# A nanobody against a Cohnella transcriptional repressor

Target, a transcriptional repressor from Cohnella: MDSRVHHAVDQLKSGGVRMTPQRYAILQFLMESHVHPKADDIYRALSPQYPSLSVATVYNNLKLFVDAGLVRELTYGDNSSRFDADLSDHYHAICTNCGTMVDFEHEPVREVEDAARKLTGFVVHGHRMEIYGLCPTCAKMQS

Starting nanobody, numbered sequentially along the chain: QVQLQESGGGLVQPGGSLRLSCAASGTGASLLNVGWYRQAPGKERELVASILGANNTYYAESVEGRFTISRDNVKNTLYLQMNSLKPEDTAMYYCRDFTSRSWGQGTQVTVSS

Here is the predicted structure of the unmutated complex.
Amino acid sequence: MDSRVHHAVDQLKSGGVRMTPQRYAILQFLMESHVHPKADDIYRALSPQYPSLSVATVYNNLKLFVDAGLVRELTYGDNSSRFDADLSDHYHAICTNCGTMVDFEHEPVREVEDAARKLTGFVVHGHRMEIYGLCPTCAKMQS
Amino acid sequence: QVQLQESGGGLVQPGGSLRLSCAASGTGASLLNVGWYRQAPGKERELVASILGANNTYYAESVEGRFTISRDNVKNTLYLQMNSLKPEDTAMYYCRDFTSRSWGQGTQVTVSS
């Protein structure tokens, strides 16, 4: 059992939220996922076990989790939101051909923040960075 | 480590009002997922009101409509506005940060005729 799931459930319960089987399942699926699913992906994965589950219910639970700081919502371009339960410092690599998103861990590249501070005069509070390219599968298809 | 300090309790007549404050300090003190509990003599601590994130508030049925929870992220302070107080509201009131599981020391509220 993932200790992050237990900690998140404890916070929700402490705030008076009922942890229904559906809510638990959505959170657990996301916490165990290594791909940043959309709400519809979560719905498709869980609906066989939870016949009364709707996409609206999934989305509403995800917004609760995001608002409570338990899950991160990732949006870029014109695509639907994706959801990431790994709140540790990490970056994303995104395949420009198939849309696969992969996490990789790395120390924050503070040099980018320093440069921004010097060049713009901003009081810098942080940054986010994505790497774009071809995943190994797509790269092989183009050789 | 998050440190929490409550204040604003006191003695008040039925129908009166009090505003409790909970100042947070220390490493990681964000007050993102927070709440107020109370404990009357001989009873278990109970959740009175909570905030989860920016938009999710909860109130116990016994206080809904009379109490208002709020947060000031600049001052890093949680508040509980208590109106129309009843003798049944007499208790030690505690704030809690749900993320760190930290508790304050408590502030006494006494409502007596």
């Amino acid at each position: 059992m993932d200790s992050r799931v237990h900690h998140a459930v404890d916070q929700l319960k402490s705030g008076g939220v009922r942890m229904t089987p559906q809510r638990y399942a959505i959170l657990q699926f996301l916490m165990e996922s290594h791909v940043h699913p959309k709400a519809d992906d979560i719905y498709r994965a869980l609906s066989p076990q939870y016949p009364s589950l709707s996409v609206a219910t999934v989305y509403n639970n995800l917004k609760l989790f995001v608002d409570a700081g338990l899950v991160r919502e990732l949006t870029y371009g014109d695509n639907s939101s994706r959801f990431d339960a790994d709140l540790s410092d990490h970056y994303h690599a995104i395949c420009t051909n198939c849309g696969t998103m992969v996490d990789f861990e790395h120390e924050p590249v503070r040099e980018v923040e320093d440069a921004a501070r010097k060049l713009t005069g901003f009081v810098v509070h942080g940054h986010r960075m994505e790497i774009y390219g071809l995943c190994p599968t797509c790269a092989k298809m183009q050789s | 480590q998050v440190q929490l300090q409550e204040s604003g309790g006191g003695l008040v007549q039925p129908g009166g009002s009090l505003r409790l404050s909970c100042a947070a300090s220390g490493t990681g003190a964000s007050l993102l997922n927070v709440g107020w509990y109370r404990q009357a003599p001989g009873k278990e601590r109970e959740l009175v009101a909570s905030i989860l994130g920016a938009n999710n508030t909860y109130y116990a049925e016994s206080v809904e409509g009379r109490f208002t929870i709020s947060r000031d992220n600049v001052k890093n302070t949680l508040y509980l506005q208590m109106n129309s107080l009843k003798p049944e509201d007499t208790a030690m009131y505690y704030c809690r940060d749900f993320t760190s599981r930290s508790w304050g020391q408590g502030t006494q509220v006494t409502v007596s005729s």

All structures and effects described here are computed, and none has been confirmed by experiment.

## Polar contacts and the target's G15 patch

The variant with N to E at position 33 and R to N at position 101, modelled with the target, is seemingly a much weaker binder. It has no reliable docked position. In the starting binder, N33 hydrogen bonds to the target's Q11 and A68 backbone, while R101 forms a salt bridge with the target's D10. Glutamate cannot donate a hydrogen bond as asparagine does, which may matter, though either replacement could be responsible.

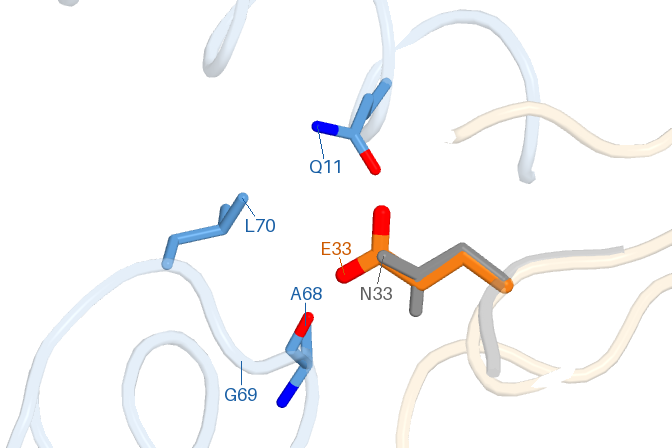
N to E at position 33, overlaid on the earlier pose near target Q11, A68 and G69, with the old side chain gray, the new one orange and target residues blue. In every panel, a dashed line is a polar contact in that particular model; only those that persist from model to model count as bonds in the text.

Replacing L with I at position 52, N with H at 55 and Y with N at 58 is predicted to enhance affinity. Position 52 stays against the target's G15 and trades L12 for V17, while H55 keeps the backbone hydrogen bond to the target's D67. Where Y58 rested on the target's G16, N58 hydrogen bonds to the G15 backbone. That bond may help offset contacts lost at binder L47, N56 and R96. All three replacements enter the parent sequence, the best design so far.

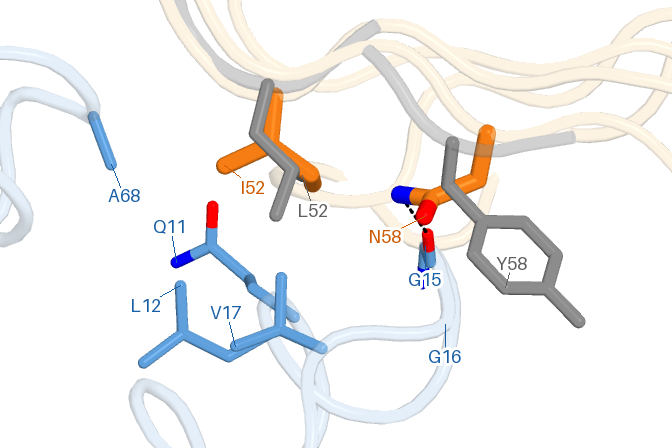
L to I at position 52 and Y to N at 58, with target L12, G15, G16 and V17.

With S to E at position 50, R to T at 96 and R to S at 101, affinity will probably fall sharply. The model cannot place this variant with confidence. The parent's small S50 lies against the target's G15 and hydrogen bonds to its backbone, a spot that may not accommodate glutamate. Binder R96 only grazed the target's S14, but removing R101 also gives up the salt bridge to target D10.

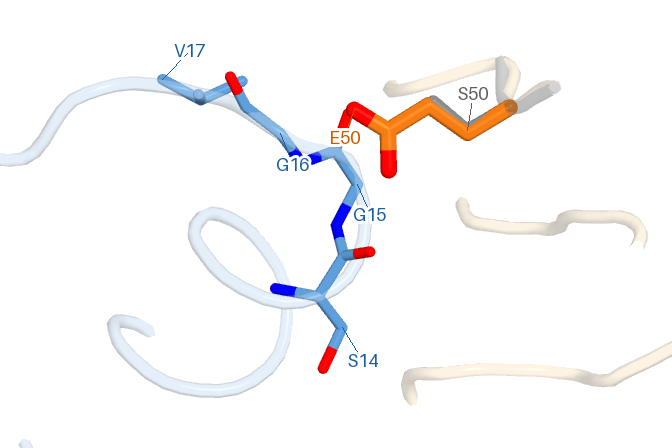
S to E at position 50, overlaid on the earlier pose near target S14, G15, G16 and V17.

The variant carrying N to F at position 33 and S to A at 50 appears, in the model, to bind far more weakly. No dependable complex emerges. Neither new side chain can make hydrogen bonds, so the parent's side-chain links to the target's Q11, A68 and G15 are plausibly missed.

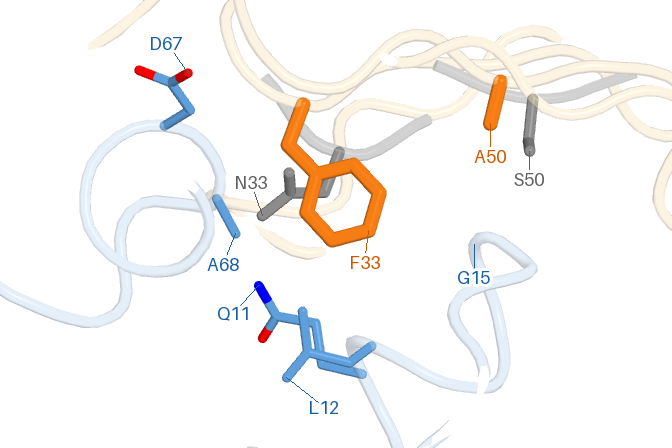
N to F at position 33 and S to A at 50, with target Q11, G15 and A68.

## CDR2 and the target helix bearing Q11 and S14

Together, I to L at position 52, A to V at 54 and F to I at 98 are computed to reduce affinity. Binder L52 returns from the target's V17 to L12, and V54 adds contact with target D67. Binder I98 still meets the target's Q11 and S14 but lacks the phenyl ring's reach to G15, and neighboring T99 loses its hold on target H7 and Q11. This loosening of CDR3 may outweigh the contacts regained at binder L47 and R96.

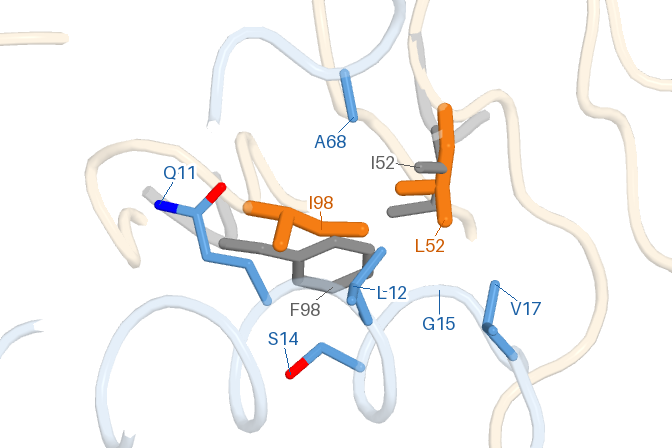
I to L at position 52 and F to I at 98, with target Q11, L12, S14, G15 and V17.

Given I to L at position 52, G to E at 53 and F to W at 98, affinity is expected to drop steeply. The binding mode becomes uncertain. Leucine at 52 has docked before, so suspicion falls on the other replacements. Binder G53 sits just beside the target's D67 and A68, where glutamate would bring like charges together, and tryptophan may be too large for the site F98 occupies.

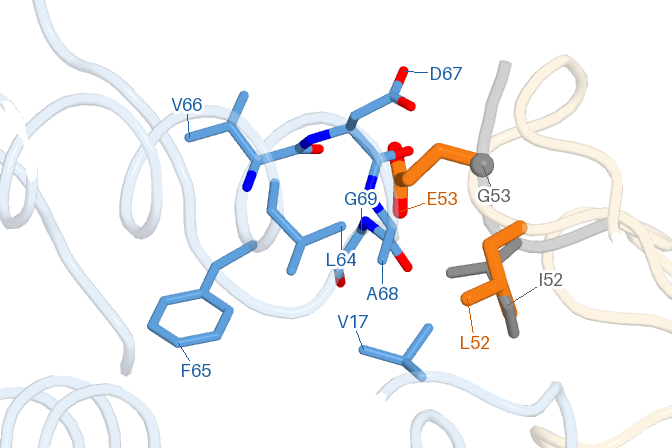
I to L at position 52 and G to E at 53, overlaid on the earlier pose near target V17, D67 and A68.

The variant with I to Y at position 52, A to P at 54 and N to L at 58 models as a much weaker binder. It finds no convincing pose. Tyrosine may crowd the target's G15 and V17, proline constrains the backbone that bonded to target D67, and leucine cannot reproduce the hydrogen bond from N58 to target G15.

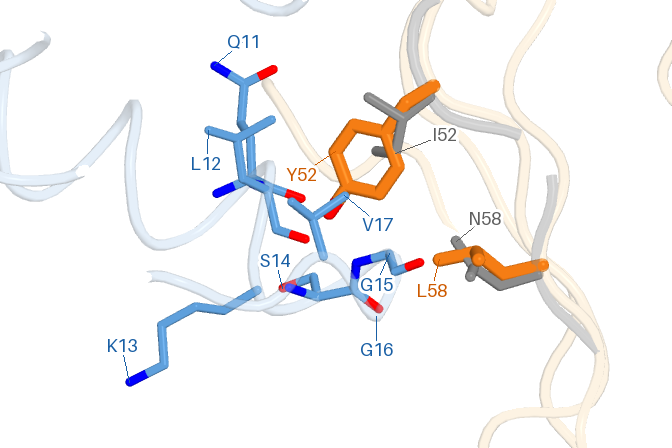
I to Y at position 52 and N to L at 58, overlaid on the earlier pose near target G15, G16 and V17.

A to Q at position 54 with R to Q at 101 is predicted to be an affinity-enhancing change. Binder Q54 keeps the backbone bond to the target's D67, while Q101 exchanges the salt bridge to target D10 for a hydrogen bond to S14. Binder L47 regains the target's G15, and I52 leaves V17. The contacts do not clearly explain the gain, but the salt bridge appears dispensable. Both replacements join the parent sequence.

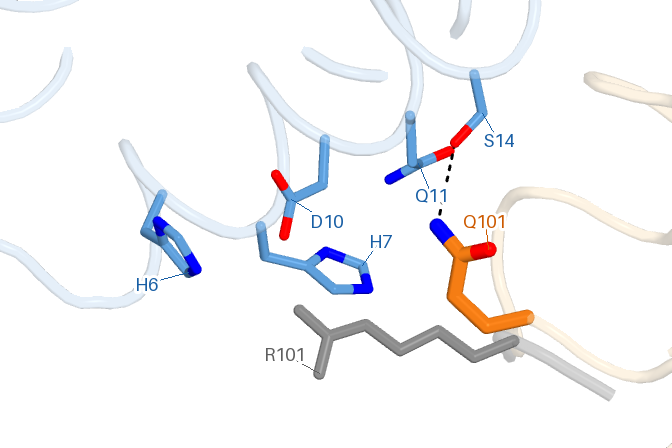
R to Q at position 101, with target D10, Q11 and S14.

After Q to R at position 54 and T to E at 99, predicted affinity decreases greatly. Binder R54 forms a salt bridge with the target's D67 in place of the backbone hydrogen bond. Binder E99 keeps its backbone bond to target H7 and still touches Q11, but loses threonine's hydrogen bond to it. Binder I52 regains target V17 as L47 leaves G15. The new charge pair seems a poor return for the lost hydrogen bonds.

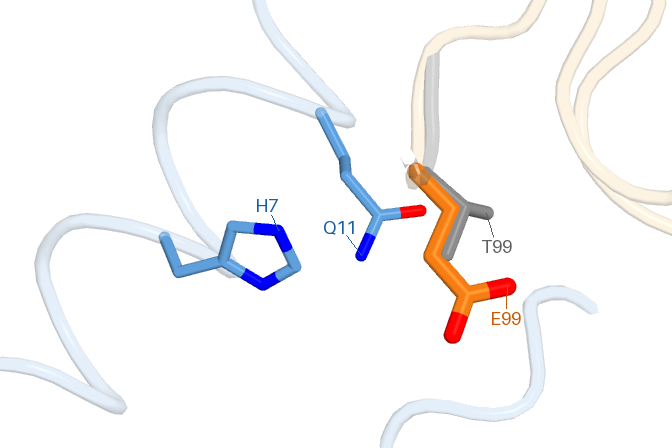
T to E at position 99, with target H7 and Q11.

## Around the target's Q11 and A68

The variant combining N to W at position 33, F to T at 98 and T to Y at 99 is, by prediction, a far weaker binder. Its placement is unreliable. All three original side chains contact the target's Q11. Large rings in place of the compact polar N33 and T99, along with the loss of the F98 ring, probably spoil that fit.

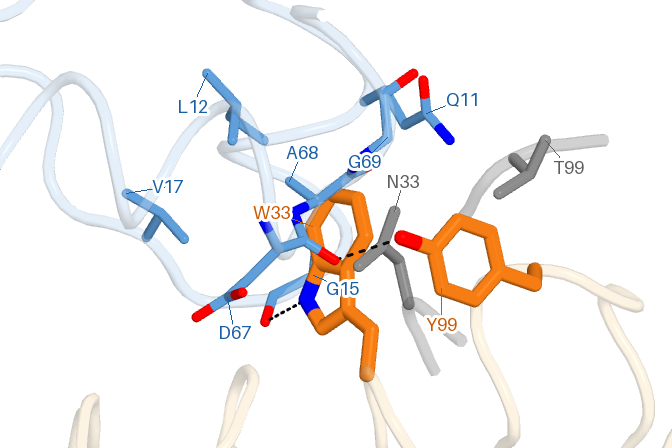
N to W at position 33 and T to Y at 99, with target Q11 and A68.

I to K at position 52, G to F at 53 and T to N at 99 amount to a large computed loss of affinity. No trustworthy pose results. Lysine brings a charge to where I52 now rests on the target's G15 and A68, and phenylalanine may not fit where glycine skirts target D67. Asparagine may also fail to match threonine's bond to target Q11.

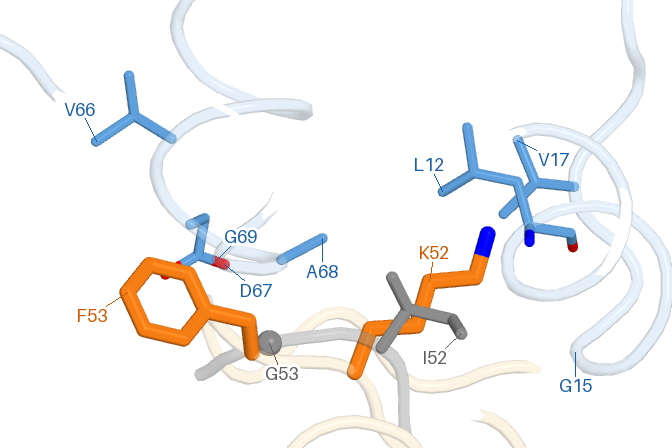
I to K at position 52 and G to F at 53, overlaid on the earlier pose near target G15, D67 and A68.

With N to T at position 33 and S to H at 50, affinity will probably decline sharply. The model again settles on no clear complex. Both new residues are polar, so geometry may be the obstacle: threonine could be too short to span the target's Q11 and A68, and histidine too bulky against its G15.

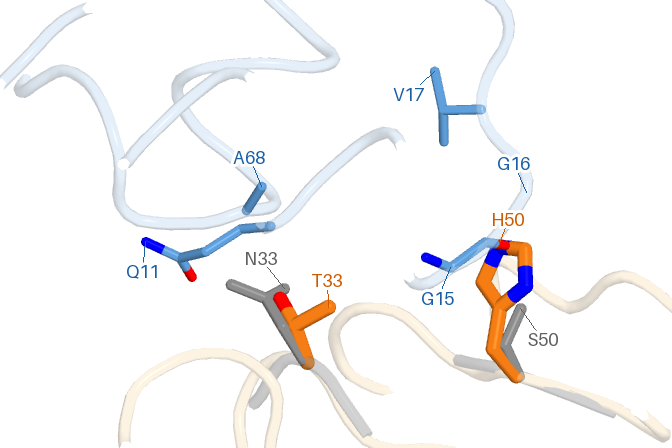
N to T at position 33 and S to H at 50, overlaid on the earlier pose near target Q11, G15 and A68.

## The target's D67 and S14

The variant with L to R at position 32 and R to K at 96, modelled in the complex, is seemingly a stronger binder. Binder L32 touched only the target's A68, whereas R32 also reaches G69 and hydrogen bonds to the D67 backbone. Binder K96 hydrogen bonds to the target's S14, which R96 merely brushed, and N33 regains close contact with target A68. Either new bond could contribute, and the parent sequence takes both replacements.

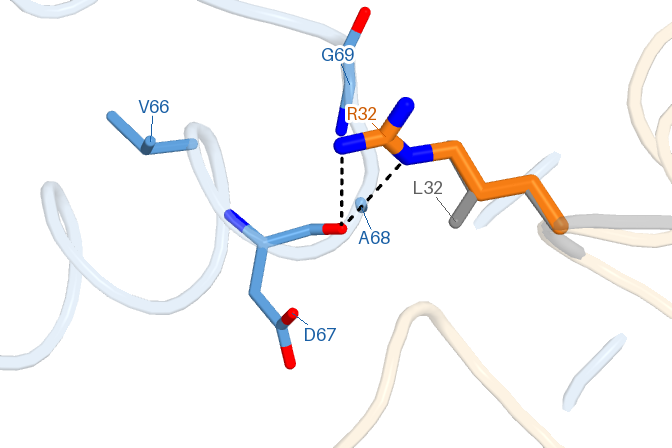
L to R at position 32, with target D67, A68 and G69.

Replacing I with F at position 52 and F with E at 98 is predicted to reduce affinity greatly. The variant cannot be docked with any certainty. Both original residues cover the target's G15. A ring may be too large at 52, while glutamate at 98 puts a charge where a nonpolar face lay along the target helix.

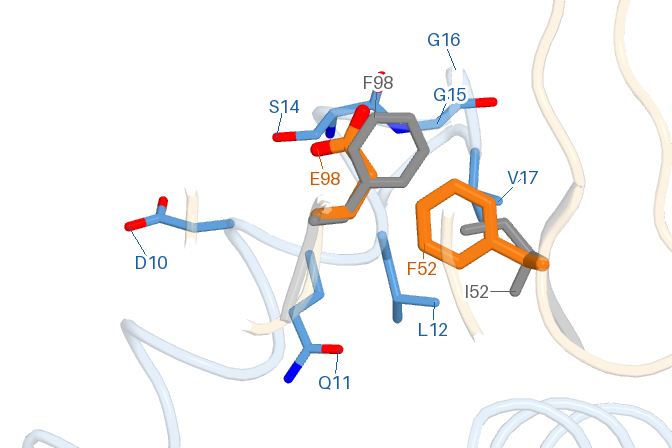
I to F at position 52 and F to E at 98, overlaid on the earlier pose near target Q11, S14 and G15.

Given H to G at position 55 and T to E at 99, affinity is expected to decrease. In the current parent, H55 lies against the target's D67 and hydrogen bonds to it through both backbone and side chain; glycine hardly reaches it. Binder E99 again lacks the hydrogen bond to target Q11. Either loss could account for the decline.

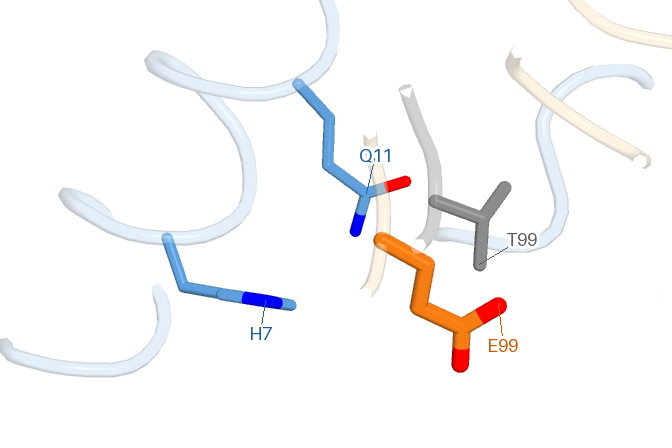
T to E at position 99, with target H7 and Q11.

The variant with Q to R at position 54 and K to R at 96 is modelled as a much weaker binder. Binder R54 again trades its backbone bond to the target's D67 for a salt bridge, and H55 loses its close fit there. Binder R96 gives up the hydrogen bond to target S14. Added contacts from binder I52 to target V17 and binder N56 to target L64 do not appear to compensate.

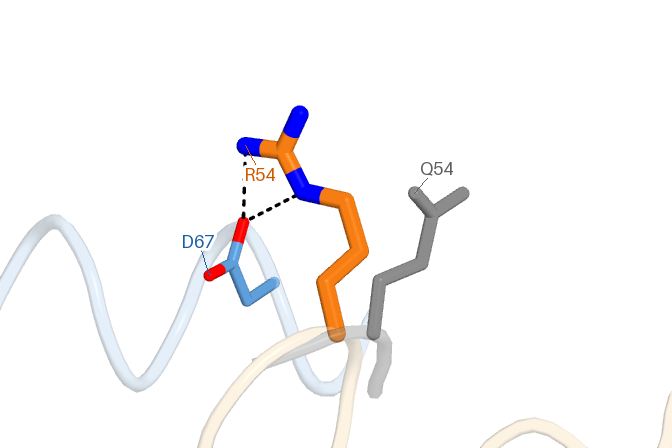
Q to R at position 54, with target D67.

## The interface as a whole

The best design carries R32, I52, Q54, H55, N58, K96 and Q101. It is predicted to bind far better than the starting nanobody, although confidence in its modelled interface is only moderate.

Its sequence: QVQLQESGGGLVQPGGSLRLSCAASGTGASLRNVGWYRQAPGKERELVASIIGQHNTNYAESVEGRFTISRDNVKNTLYLQMNSLKPEDTAMYYCKDFTSQSWGQGTQVTVSS

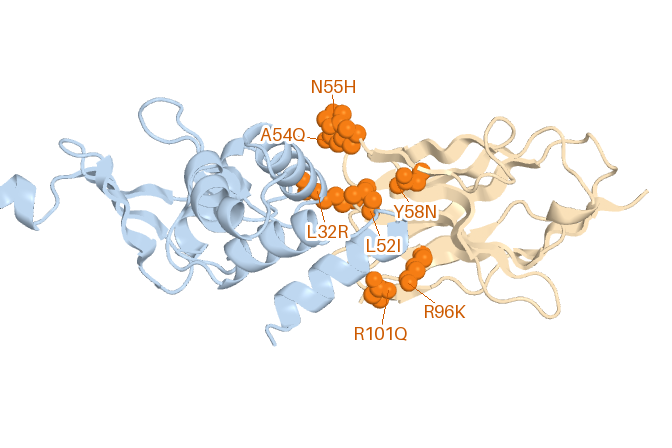
The final complex, with the target pale blue, the binder pale orange and side chains that differ from the start shown as orange spheres.

Replacements were always made in groups, so preferences at single positions are inferences. Along the target's H7 to G15 stretch, the predictions favor compact polar binder residues N33 and T99 at Q11, with F98 lying across the helix. Binder Y37, K96 and Q101 supply hydrogen bonds to target S14, and a salt bridge to target D10 seems unnecessary. The target's G15 suits a small hydroxyl at binder position 50, an amide at 58 and aliphatic side chains at 47 and 52.

At the target's D67 to G69, the predictions favor the long reach of binder R32, backbone hydrogen bonds from positions 54 and 55, and histidine at 55, with glycine kept at 53. They argue against replacing binder N33, S50 or F98, and against aromatic or charged residues at 52, glutamate at 99 and arginine at 54, even though that arginine pairs with the target's D67.